Side-chain substitutions in a minibinder against a type III secretion chaperone

The target is a type III secretion system chaperone from Hyphomicrobiales. Its binding site is a largely helical surface of alanines and larger hydrophobic residues, bordered by polar side chains. The structures and binding effects described here are all computed, and none has been measured.

Target sequence: MTDLEFLTSLIAEVGTRDDDIAGVLRTSPNSWLVRFADVDVEIEHQASRDRLVFASVIGPTLAGNREAVLEALLCYGFLWRQTGGMRMALTEPGGDVLQLFDLEAARIDLATLTNVVVNMADNTRNWRVFLAAAADAGSIAAPAQAPAVDSMIRI

Starting binder, 63 residues: SELEVAKRLFNIMAEFLEKYKGDKEIYTKLKELFQQILAKFINNGVKEEDVKELIEKVEKILS

In silico complex, binder last:
């Protein structure tokens, strides 16, 4: 079982590896938040399989073109081998789209952790553009509530 | 199949690219997303010949 204090130290070090990272917070004994100016990446350690789970919020699927958006997200999820394991999910019926990734916590190193977090942030920005374009093209976008920093993974 | 699912995803994205040709900011970002996903598929062993029609469609939109 990977040590949580080791993970805390390693995740804190990620904050020094990229100028775009504004901060790193420990949000619970087994969860952390890596904060960019425009994206939060939540990390949670799941003890049952000694895995790290990463999550970021893409945004809402507004009424316009919702069927096409959901189909694209499901297609992307089926193609997980081509996406490197990145996939999308809804936080609840009618809720936000969440990007997810996970890997083994054993032998995790700084380079891997940094790459995952930075790549998730970049991918989040790109998919946010897609969701916004889809909403604008089909209907008046309903405003998404900006959530407080709540756990995205326990939903 | 993975190829059929990939074709469907790229067709959906191509429709949005076409619709937003007149909005340079949105179009540029959609194009970047499309190119990123396409590159991942080619790098992970999807043969260009299997998606040639989609590549040609994308190239027309991107030109």
């Amino acid at each position: 079982m990977t040590d949580l204090e080791f993970l805390t130290s390693l995740i804190a070090e990620v904050g020094t590896r990229d100028d775009d990272i504004a901060g790193v917070l420990r949000t619970s004994p087994n969860s952390w938040l890596v904060r960019f100016a425009d994206v939060d990446v939540e990390i949670e350690h799941q003890a049952s399989r000694d895995r790290l789970v990463f999550a970021s919020v893409i945004g809402p699927t507004l009424a316009g073109n919702r069927e096409a958006v959901l189909e694209a997200l499901l297609c992307y999820g089926f193609l997980w081998r081509q996406t490197g394991g990145m996939r999308m999910a809804l936080t609840e019926p009618g809720g936000d789209v969440l990007q997810l990734f996970d890997l083994e916590a054993a032998r995790i190193d700084l380079a891997t952790l940094t790459n995952v977090v930075v790549n998730m942030a970049d991918n989040t920005r790109n998919w946010r553009v897609f969701l916004a374009a889809a909403a604008d093209a089909g209907s008046i976008a309903a405003p998404a509530q900006a959530p407080a920093v709540d756990s995205m993974i326990r939903i | 199949s993975e190829l059929e699912v990939a074709k469907r995803l790229f067709n959906i994205m191509a429709e949005f690219l076409e619709k937003y040709k007149g909005d340079k900011e949105i179009y540029t970002k959609l194009k970047e997303l499309f190119q990123q996903i396409l590159a991942k598929f080619i790098n992970n062993g999807v043969k260009e010949e299997d998606v040639k029609e989609l590549i040609e469609k994308v190239e027309k939109i991107l030109s």

Two binder helices cover the site. Helix 1 runs from target F78 and L79, past C75 and A72, to F130 and A133. Helix 2 returns along target V129, N126 and W127 toward Q82. Each variant is compared with the parent sequence, meaning the best design so far, and every substitution is in the binder.

1. Y20N, in helix 1, outperforms the starting design in silico. Tyrosine rests on target A133 and hydrogen-bonds to its backbone and to D136. Asparagine gives up the D136 bond but keeps both A133 interactions, while binder M13, F16 and I26 gain contacts with target F130, V69 and A133, respectively. The smaller side chain may let the helices settle closer. Y20N enters the parent sequence.

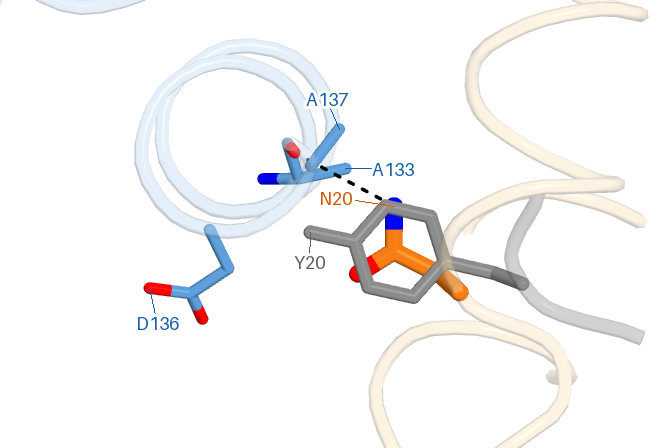
Y20N near target A133, D136 and A137, with the old side chain in gray, the new one in orange and target residues in blue. Here and below, any dashes link polar atoms that lie close in one sampled model; the text counts only contacts that most of the models share.

2. L33F, in helix 2, is expected to enhance affinity greatly. Leucine lies against target N126 and F130, whereas phenylalanine meets N126 and W127. Its broad ring probably fills this aromatic part of the site more completely. The substitution is carried forward.

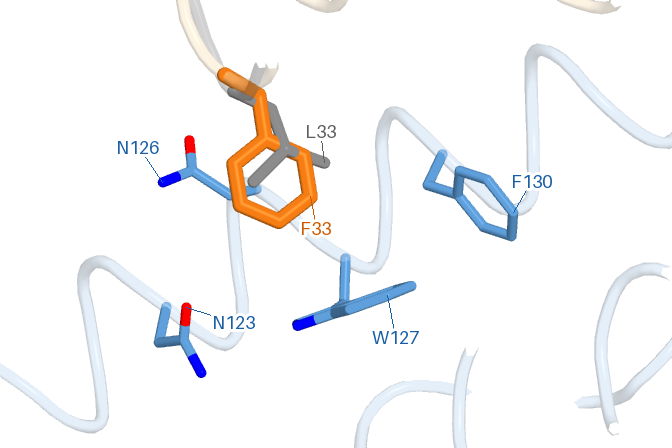
L33F beside target N123, N126, W127 and F130.

3. E15Y, in helix 1, leaves predicted binding about the same. Glutamate has no stable partner on the target, and tyrosine reaches target I140, outside the main site. This added peripheral contact brings no evident benefit, so E15 stays.

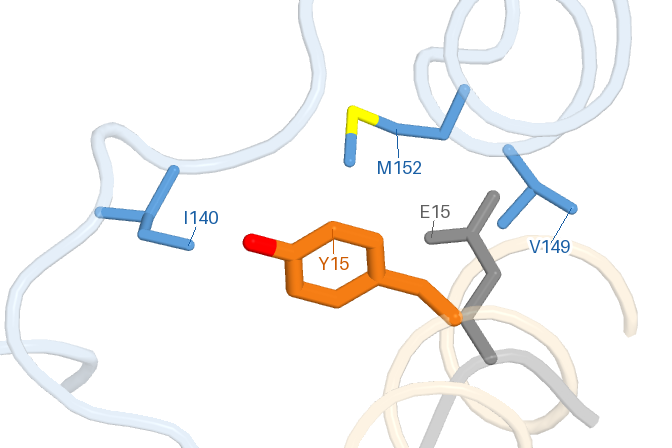
E15Y with target I140, V149 and M152.

4. The variant combining S1W, I12M and N44D is a far poorer predicted binder. In the parent sequence, terminal S1 grazes target F78, I12 in helix 1 fits against target E71, A72 and F130, and N44 in helix 2 hydrogen-bonds to the backbone of target Q82. The variant yields no reliable bound structure to compare. Aspartate lacks asparagine's side-chain hydrogen-bond donor, and the other two substitutions alter bulk or shape, but the cause cannot be singled out. All three are discarded.

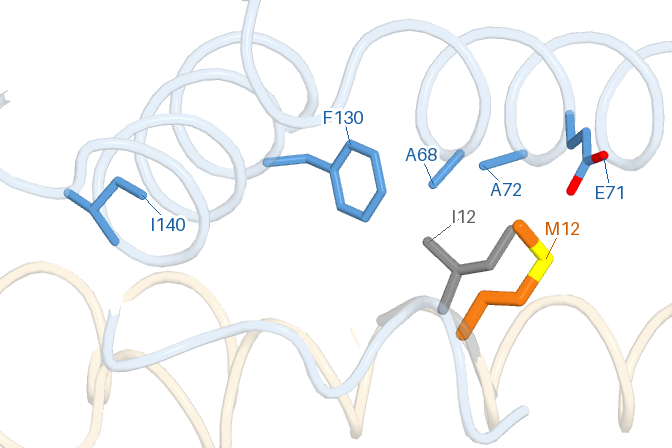
I12M among target A68, E71, A72, F130 and I140.

5. Together, M13F, E18K and L62K are computed to be favorable. At position 13 in helix 1, phenylalanine takes over methionine's contact with target F130, pairing two aromatic rings. Position 18 in the same helix and position 62 near the C-terminus make no lasting target contact before or after. Better packing is plausible, but so is an effect of the added positive charge, and the two cannot be separated. All three join the parent sequence.

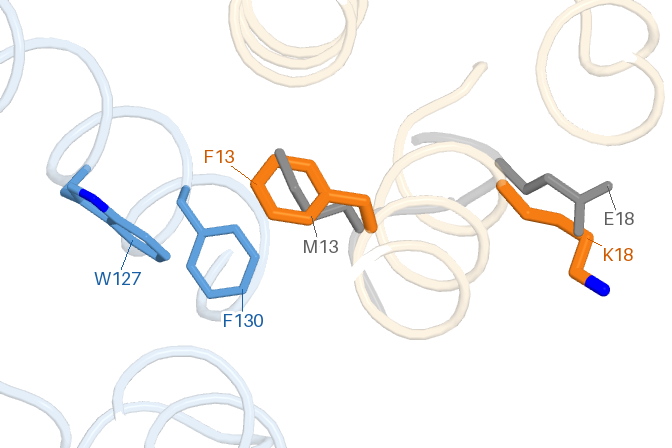
The variant bearing M13F and E18K, with target W127 and F130.

6. R8K, in helix 1, is neutral in silico. Lysine reproduces arginine's salt bridge to target E71 and its packing against E71 and C75. Either long, positive side chain appears to serve, and R8 is retained.

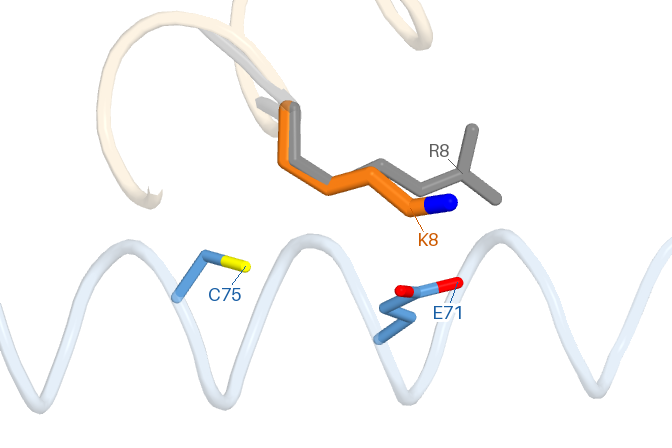
R8K next to target E71 and C75.

7. With K40T, in helix 2, expected affinity hardly changes. Lysine only brushes target Q82 and T83, and threonine brushes Q82 alone, so shortening the side chain removes little. The parent sequence keeps K40.

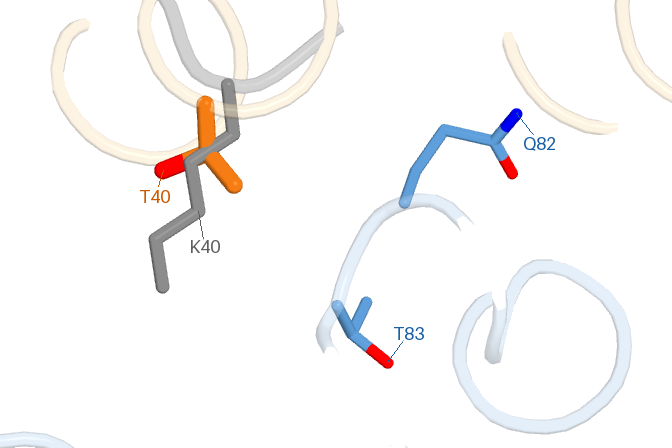
K40T near target Q82 and T83.

8. A variant with E2N, K19Y and K29F underperforms severely in silico. In helix 1, E2 lies on target F78 and L79, forms a salt bridge with R81 and hydrogen-bonds to Q82; the shorter, neutral asparagine retains only L79. Binder Y19 trades lysine's faint contacts with target N65 and D136 for packing on A137. In helix 2, F29 keeps lysine's contact with target V129 and adds N126. Binder I12 also loses target F130. The losses may outweigh the new aromatic contacts, but no single substitution can be blamed, and none is kept.

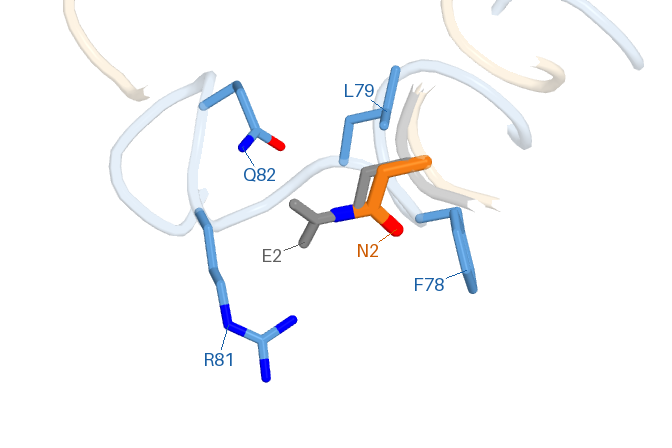
E2N beside target F78, L79, R81 and Q82.

9. I26K, in helix 2, makes neither a better nor a poorer predicted binder. Lysine keeps isoleucine's contact with target A133, adds A132 and forms a salt bridge with D136. At the far end of the interface, binder E2 loses its links to target L79, R81 and Q82. The gains and losses may cancel, or both may matter little. I26 remains.

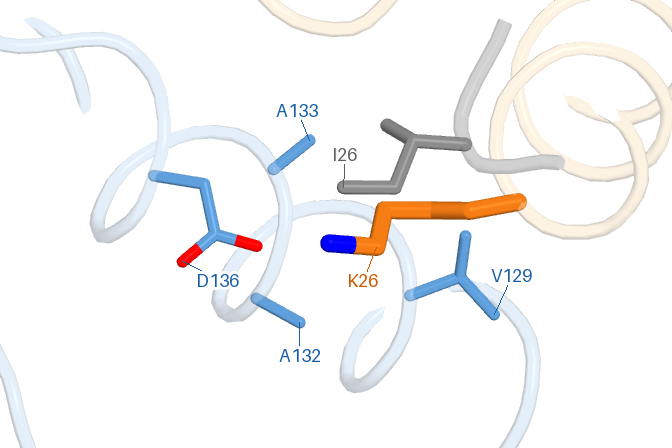
I26K with target V129, A132, A133 and D136.

10. I26E is likewise computed to have little effect. Glutamate leaves target A133 and only skims V129, while binder E2 loses the same links and binder L30 and I37 gain target V129 and W127, respectively. Tolerance of either charge suggests that position 26 is a permissive edge site. The parent sequence is unchanged.

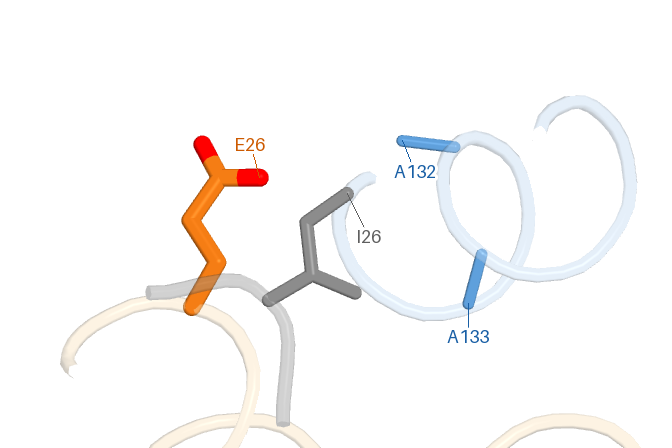
I26E near target A132 and A133.

11. L38K, in helix 2, gives a better predicted binder. Neither side chain makes a persistent target contact, so the explanation is presumably indirect. Binder F16 gains target A133, K19 hydrogen-bonds to the backbone of target A135, and K40 reaches target L79. A shift in how the helices sit, or the extra charge, could be responsible. Binder E2 again loses its salt bridge and hydrogen bond, which therefore seem dispensable. L38K is adopted.

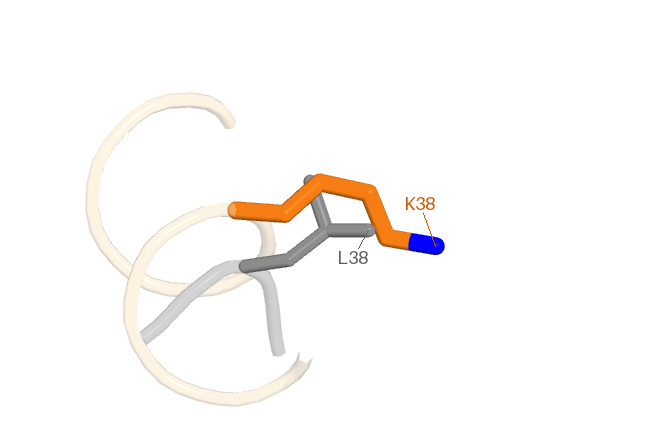
L38K, with no target residue close enough to be drawn.

12. I37A, in helix 2, performs on a par with the parent sequence in silico. Isoleucine packs against target Y76, which alanine scarcely reaches. Binder L9 shifts from target C75 to Y76 and may compensate for the missing bulk. I37 is kept.

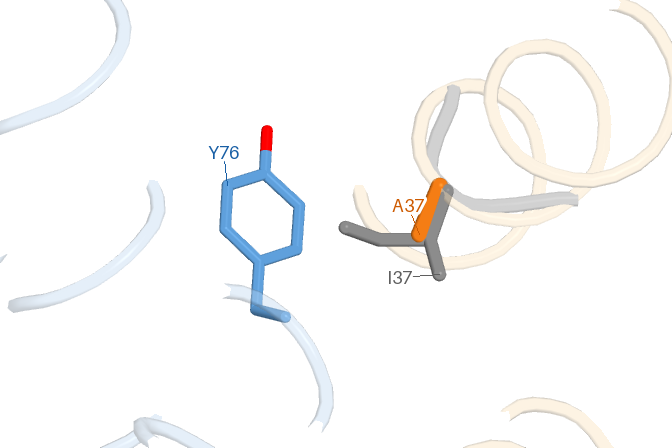
I37A opposite target Y76.

13. E2M, I12V and F16N, all in helix 1, are together expected to reduce affinity sharply. Methionine preserves glutamate's contact with target F78. Valine retains isoleucine's contact with target F130 but loses A68 and A72. F16 spans target N65, V69, F130, A133 and A134, whereas asparagine reaches only the last two. Replacing this ring with a small polar group in a mostly hydrophobic hollow is a likely cause, although the variant does not isolate it. The set is rejected.

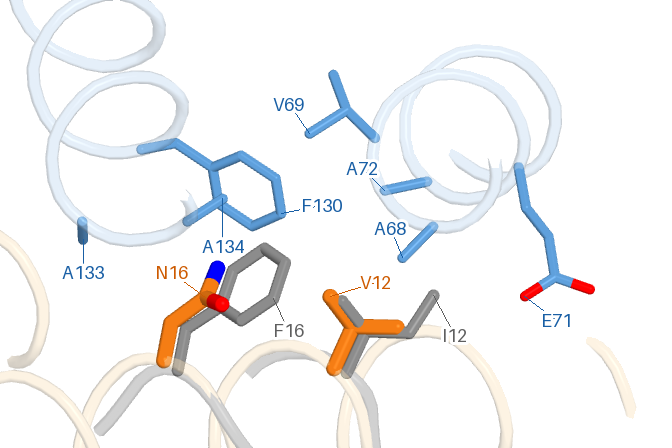
F16N and I12V among target A68, V69, E71, A72, F130, A133 and A134.

14. K40P is computed to be strongly unfavorable. Lysine now rests on target L79 and Q82, and proline keeps only Q82. Since threonine was tolerated here in an earlier parent sequence, the backbone is the likelier problem: proline lacks the amide hydrogen that a helix needs and may distort helix 2. Consistent with this, nearby binder N44 loses target L79. K40 stays.

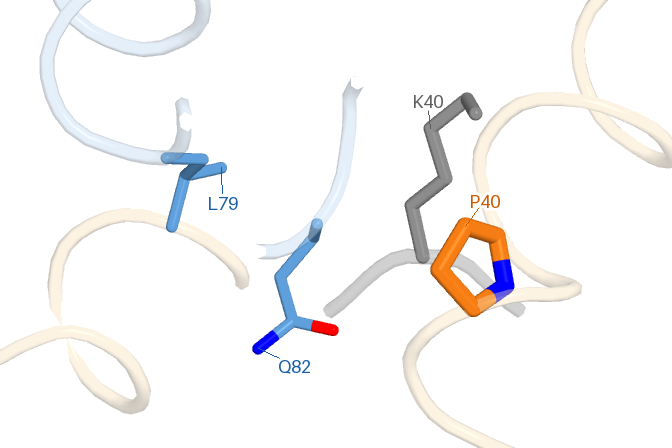
K40P beside target L79 and Q82.

15. N20K underperforms the parent sequence in silico. Lysine still touches target A133 but lacks the hydrogen bond to its backbone that both asparagine and tyrosine make. Binder F16 also loses A133. The bond probably helps to anchor this end of helix 1, and N20 is retained.

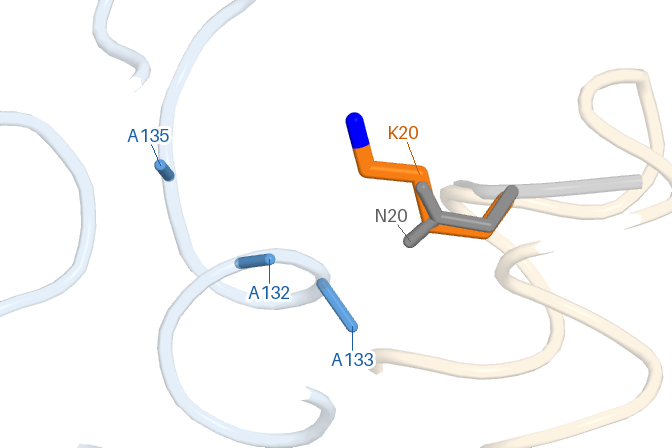
N20K near target A132, A133 and A135.

16. I26V has no appreciable effect on predicted affinity. In the current parent sequence, isoleucine contacts target A132 and A133, and the smaller valine keeps only A133. This fits the tolerance already seen at this position, which remains isoleucine.

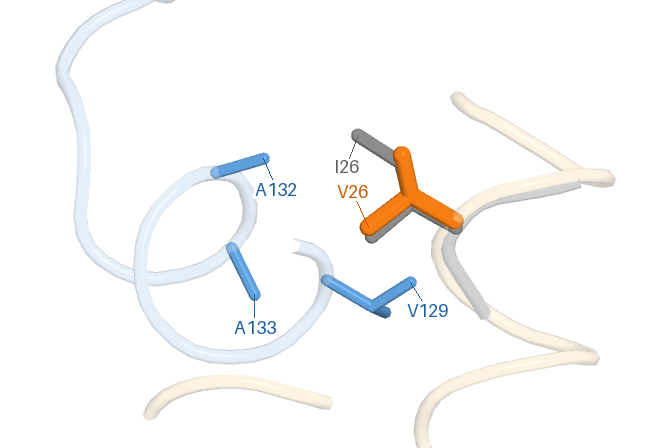
I26V with target V129, A132 and A133.

17. I12V on its own is computed to be about neutral and is not adopted. Valine again holds target F130 while giving up isoleucine's contacts with A68 and A72, so those two appear expendable. The large predicted loss in variant 13 therefore points to F16N, E2M or an interaction among the substitutions.

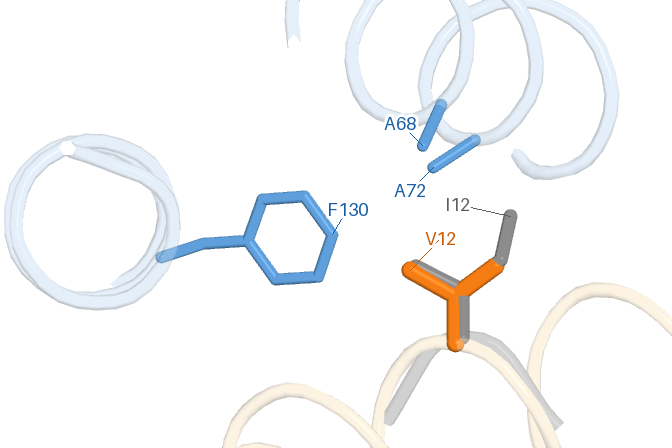
I12V against target A68, A72 and F130.

The best design overall is variant 11, which carries M13F, E18K, Y20N, L33F, L38K and L62K. It is a far better predicted binder than the starting design, and its interface is modelled with confidence.

Final sequence: SELEVAKRLFNIFAEFLKKNKGDKEIYTKLKEFFQQIKAKFINNGVKEEDVKELIEKVEKIKS

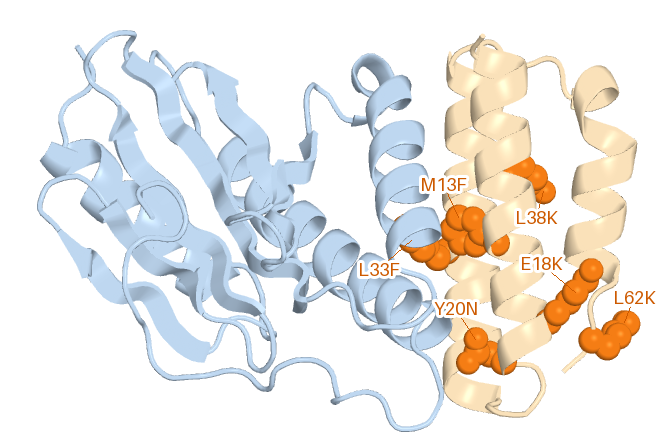
The final complex, with the target in pale blue, the binder in pale orange and the side chains that differ from the start as orange spheres.

For this target, the predictions favor hydrophobic packing centered on target F130, which binder I12, F13, F16, L30 and F33 surround in the final model. The clearest preference is for phenylalanine at binder position 33, against target N126 and W127. Rings at binder positions 13 and 16 also look well suited, although neither was tested alone, and position 12 accepts isoleucine or valine. Binder V5, L9 and F41 extend the nonpolar surface over target C75, F78 and L79, but were never varied.

At the rim, the predictions favor a compact side chain at binder position 20 that can hydrogen-bond to the backbone of target A133. Either arginine or lysine at binder position 8 pairs with target E71, and lysine is preferred to leucine at binder position 38, away from the interface. Binder positions 15, 26 and 37 tolerate the substitutions tried, and extra peripheral contacts need not help. The computed results argue against proline at binder position 40 and lysine at position 20. With less certainty, they also argue against a small polar residue at position 16 and against the combinations tried in variants 4 and 8.